The binder covers a largely helical surface of a minor capsid protein, where hydrophobic side chains lie among lysines and glutamates. It is an 84-residue minibinder that rests on this surface through its first and fourth helices, with further contacts from its loops and third helix. All structures and outcomes here are computed from models of the interface, not measured.

Target: MSVKVTIKLDKTKISNLEKASQKAFEMTVEAVLSDIKTSAVVPKDTGELERSGFVDTSQIKNMIASIVFDTPYARRLYWHPEFNFRTDKNINAQGKWMQMYLDGDKQKFIKETYMNFLKMLSKGLIK

Starting binder: DDLKRLVAIFARIIMINVPINPRLRRRARRVARRAERGEISPEEALRALKEILKEEADDDDDDDVDDVRNALISFLSKILEQQQ

Each mutant is compared with the baseline, the best design so far. Substitutions always refer to the binder.

The first mutant, D2T with V65N and Q83R, scores far below the starting design. In the baseline, binder D2 lies against target K11 and I14, V65 against target E112 and M115, and Q83 grazes target I7. The mutant has no reliable pose, so the damage cannot be traced to one substitution.

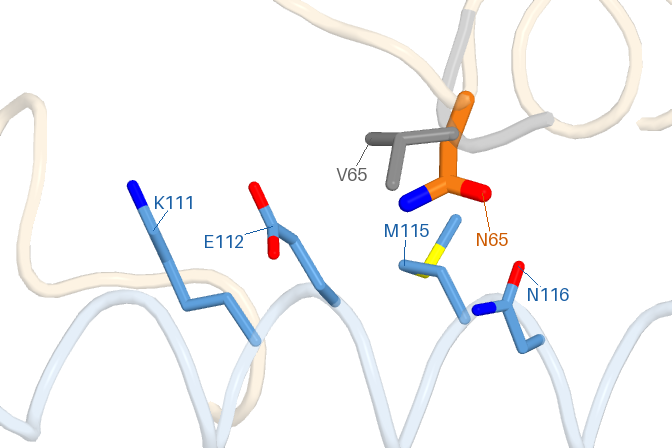
V65N is shown near target K111, E112, M115 and N116, with the old side chain gray, the new one orange and target residues blue. Throughout, dashed lines are the polar contacts of just the one model drawn; the text counts only contacts that most of the models share.

N17S, in helix 1, is predicted to improve binding and enters the baseline. Both asparagine and serine sit against target M115. The smaller side chain may fit more easily there, though the contacts do not show why.

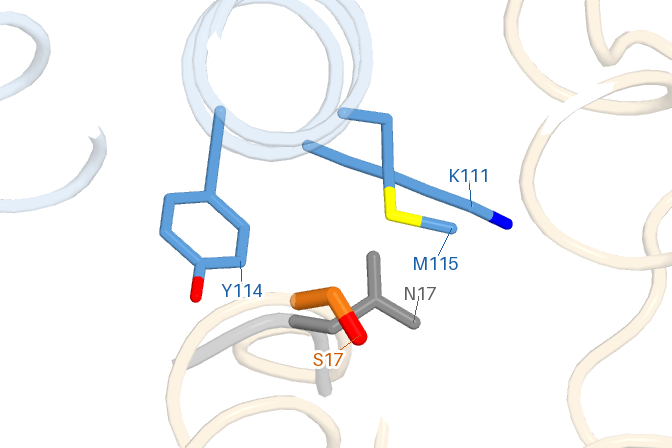
N17S is shown with target K111, Y114 and M115.

Combining I13N, I20T and D58Q is predicted to impair binding severely, and no dependable pose emerges. Binder I13 normally meets target S21 and L118, while in the loops I20 meets target Q107 and D58 brushes target K111. Putting a polar amide against leucine is a plausible cost, but it is not tested alone.

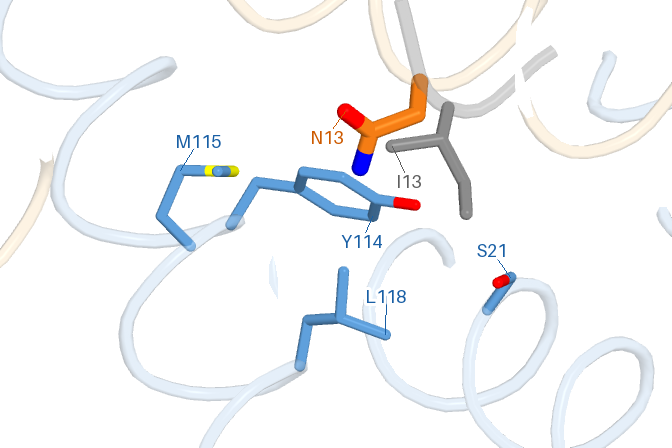
I13N is shown with target S21, Y114, M115 and L118.

With F75I, in helix 4, the modelled interaction gets weaker. The phenylalanine presses against target L9 and I126, whereas isoleucine only skims these and L125. Hydrophobic character alone seems insufficient without the ring's reach.

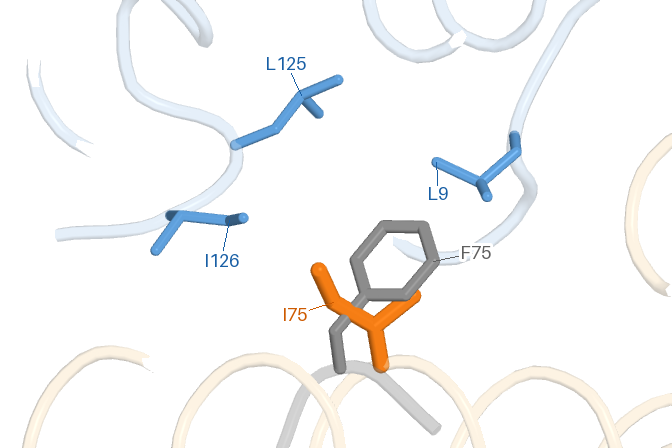
F75I is shown with target L9, L125 and I126.

I20D scores above the baseline and is carried forward. This loop position keeps its contact with target Q107. Elsewhere, binder P19 gains target I110 and V68 gains target L118, while E56 loses its salt bridge to target K111. A polar residue may suit this lysine-rich edge better than isoleucine.

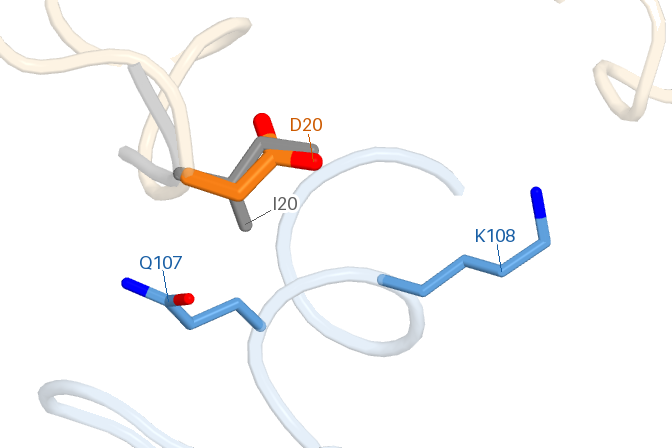
I20D is shown with target Q107 and K108.

R5Y, in helix 1, is predicted to bind much worse. Arginine lies along target I14 and S15 and forms a salt bridge with E18. Tyrosine still touches I14 and hydrogen-bonds to E18, but gives up the charge pairing, a likely cause of the drop. Binder Q82 also loses its hydrogen bond to the backbone of target I7, and V68 loses target L118.

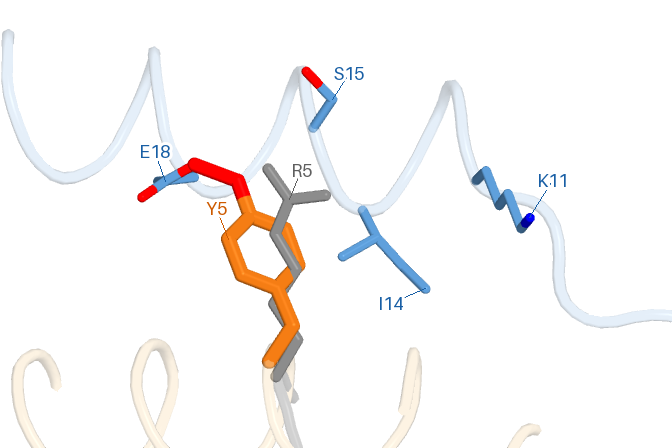
R5Y is shown with target K11, I14, S15 and E18.

A71I, in helix 4, also scores far below the baseline. Either residue contacts target I126, but with isoleucine, binder L72 loses I126 and V68 loses target L118. New polar links, from binder R12 to the target K61 backbone and binder D61 to target K108, do not compensate. The branched side chain probably props the helix away from the surface.

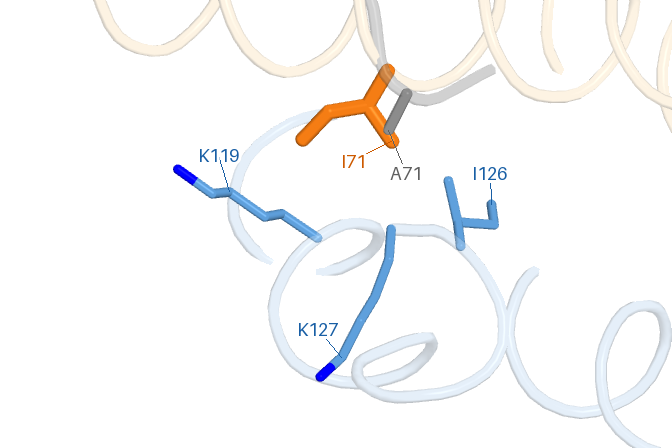
A71I is shown with target K119, I126 and K127.

The modelled interaction gets far weaker with I9F, E56R and D64E together. In the baseline, binder I9 nestles against target L17 and E18, E56 lightly touches target K111 and M115, and D64 pairs with target K119. Crowding at position 9 or a positive charge near K111 could be responsible, but without a trustworthy pose both remain guesses.

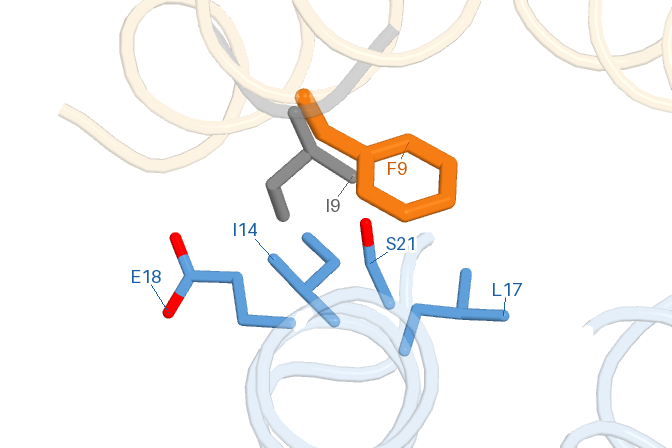
I9F is shown with target I14, L17, E18 and S21.

D20L, R69H and Q82S together are predicted to bind far worse, again leaving the pose uncertain. They return a hydrophobic residue beside target Q107, replace an arginine close to the like charge of target K111, and shorten the side chain that hydrogen-bonds to the target I7 backbone. Their effects cannot be separated.

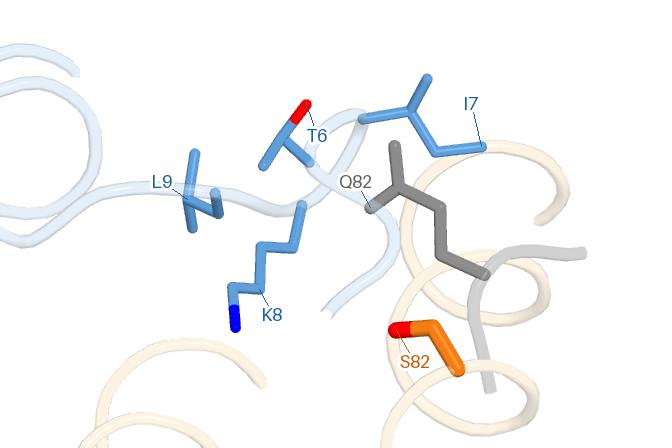
Q82S is shown with target T6, I7, K8 and L9.

R5K scores about level with the baseline, which keeps arginine. Lysine drops the contact with target S15 but retains I14 and the salt bridge to E18. Set beside the tyrosine result, this suggests that positive charge matters more than the exact side chain.

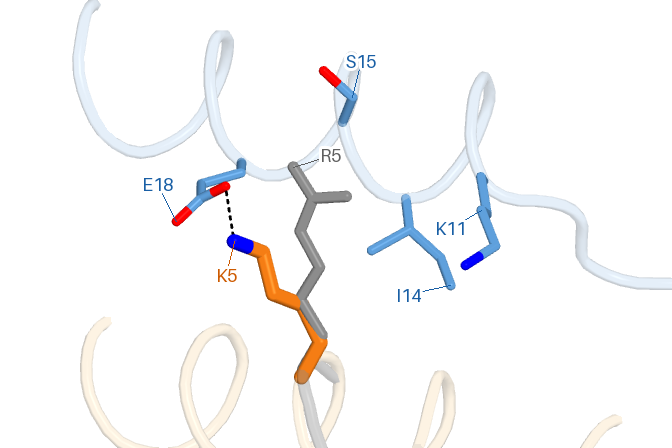
R5K is shown with target K11, I14, S15 and E18.

D64S, in helix 4, leaves predicted binding essentially unchanged and is not kept. A salt bridge to target K119 gives way to a hydrogen bond with target N116, and binder V68 loses target L118. The bridge appears replaceable, perhaps because binder D67 also pairs with K119.

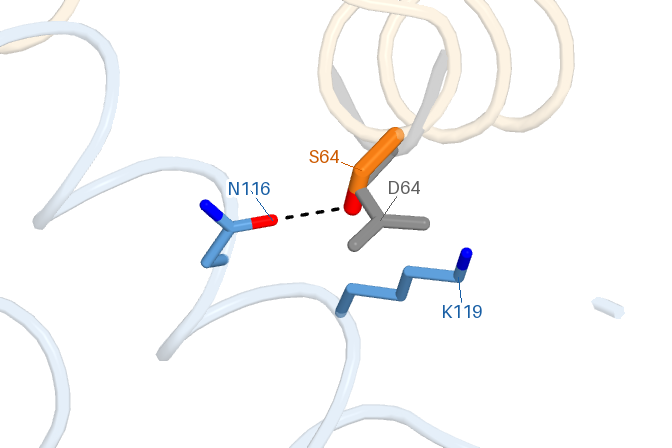
D64S is shown with target N116 and K119.

R5L, I9K and F10S together score far below the baseline. They remove the positive partner of target E18 and turn both hydrophobic residues against target L17 polar. Any of these could disrupt helix 1's fit, and the models settle on no clear pose.

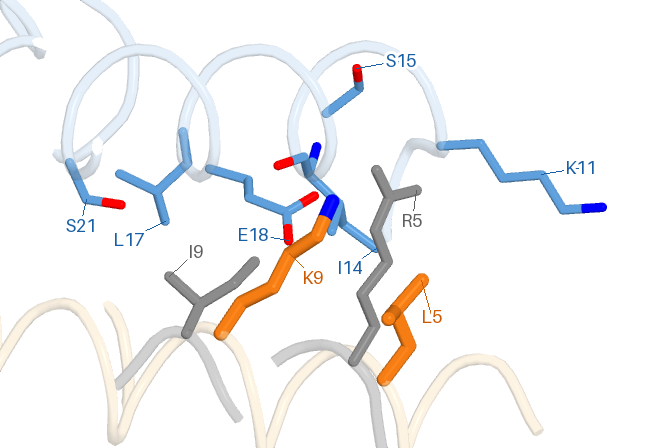
I9K and R5L, with the mutant laid onto the earlier design's pose, are shown with target K11, I14, S15, L17, E18 and S21.

With P19I, D62N and D67E, the modelled interaction gets stronger, and all three join the baseline. In the loops, I19 keeps proline's backbone hydrogen bond to target Q107 and its packing against Q107 and I110, though not K111. Binder N62 rests against target E112, where aspartate had placed a like charge. In helix 4, the longer E67 keeps the salt bridge to target K119 and also lies along its side chain.

Other contacts shift too. Binder D20 now pairs with target K111, V68 loses target L118, and R12 trades its bridge to target E18 for contacts with target N62 and the K61 backbone. Relief of charge repulsion is a reasonable explanation, but no single substitution can take the credit.

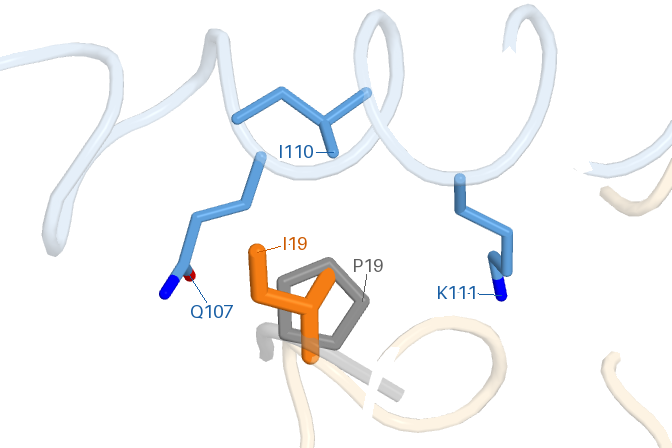
P19I is shown with target Q107, I110 and K111.

V68I makes no appreciable difference to predicted binding and is left out. The larger helix 4 residue adds target L118 to valine's contacts with M115 and K119, while binder R12 loses target N62. An added contact need not bring a net gain.

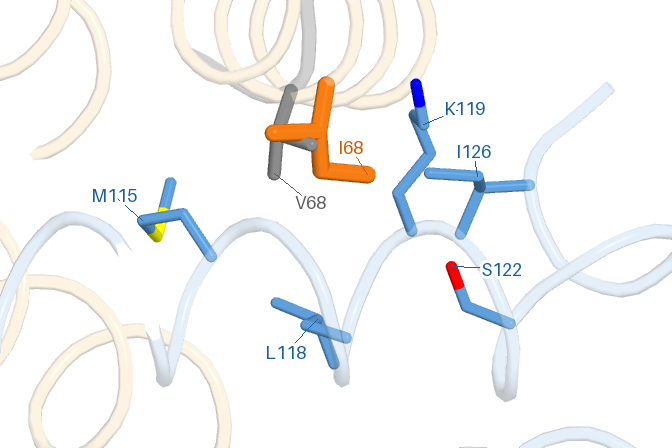
V68I is shown with target M115, L118, K119, S122 and I126.

I9V, R25F and V68I together score on a par with the baseline, which stands. Binder V9 preserves the contacts with target L17 and E18, although L6 loses target I14. In helix 2, arginine only grazed target Q107, and phenylalanine finds no consistent partner. This time I68 does not reach target L118.

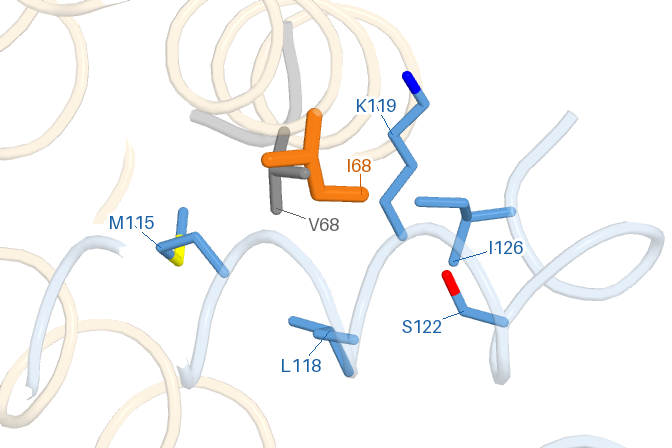
V68I, in the triple mutant, is shown with target M115, L118, K119, S122 and I126.

D20N is predicted to bind about as well as the baseline and is not adopted. Asparagine only brushes target Q107 and K111, giving up the salt bridge, and binder R12 loses target N62. Polarity may therefore count for more than charge at position 20.

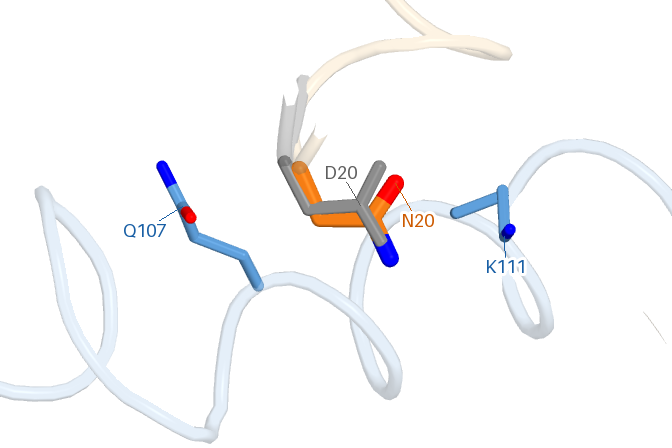
D20N is shown with target Q107 and K111.

The best design carries N17S, P19I, I20D, D62N and D67E. It scores far above the start, and its interface is predicted with confidence.

Final binder: DDLKRLVAIFARIIMISVIDNPRLRRRARRVARRAERGEISPEEALRALKEILKEEADDDDNDDVDEVRNALISFLSKILEQQQ

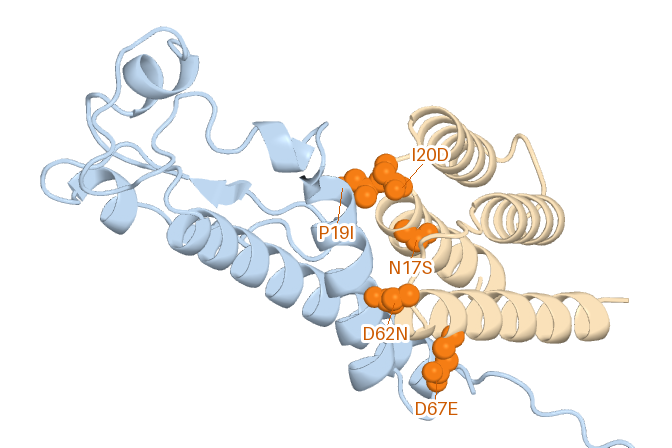
The final complex shows the target in pale blue and the binder in pale orange, with side chains that differ from the start as orange spheres.

The predictions favor a hydrophobic center with polar edges. In helix 1, binder L6, I9, F10, I13 and I16 cover target L9, I14, L17, F25, Y114 and L118, with valine apparently tolerated at position 9. Serine is preferred to asparagine at binder position 17, and position 5 wants arginine or lysine to pair with target E18. In helix 4, V65 and V68 cover target M115, while target I126 is best met by a small residue at 71 and the large ring at 75.

At the edges, the models favor aspartate or asparagine at binder position 20 and, as a set, I19, a neutral N62 beside target E112, and E67 along target K119. They disfavor tyrosine at 5, added bulk at 71 and a shorter side chain at 75. Polar replacements within helix 1's hydrophobic face also look risky, though that evidence comes only from combined substitutions.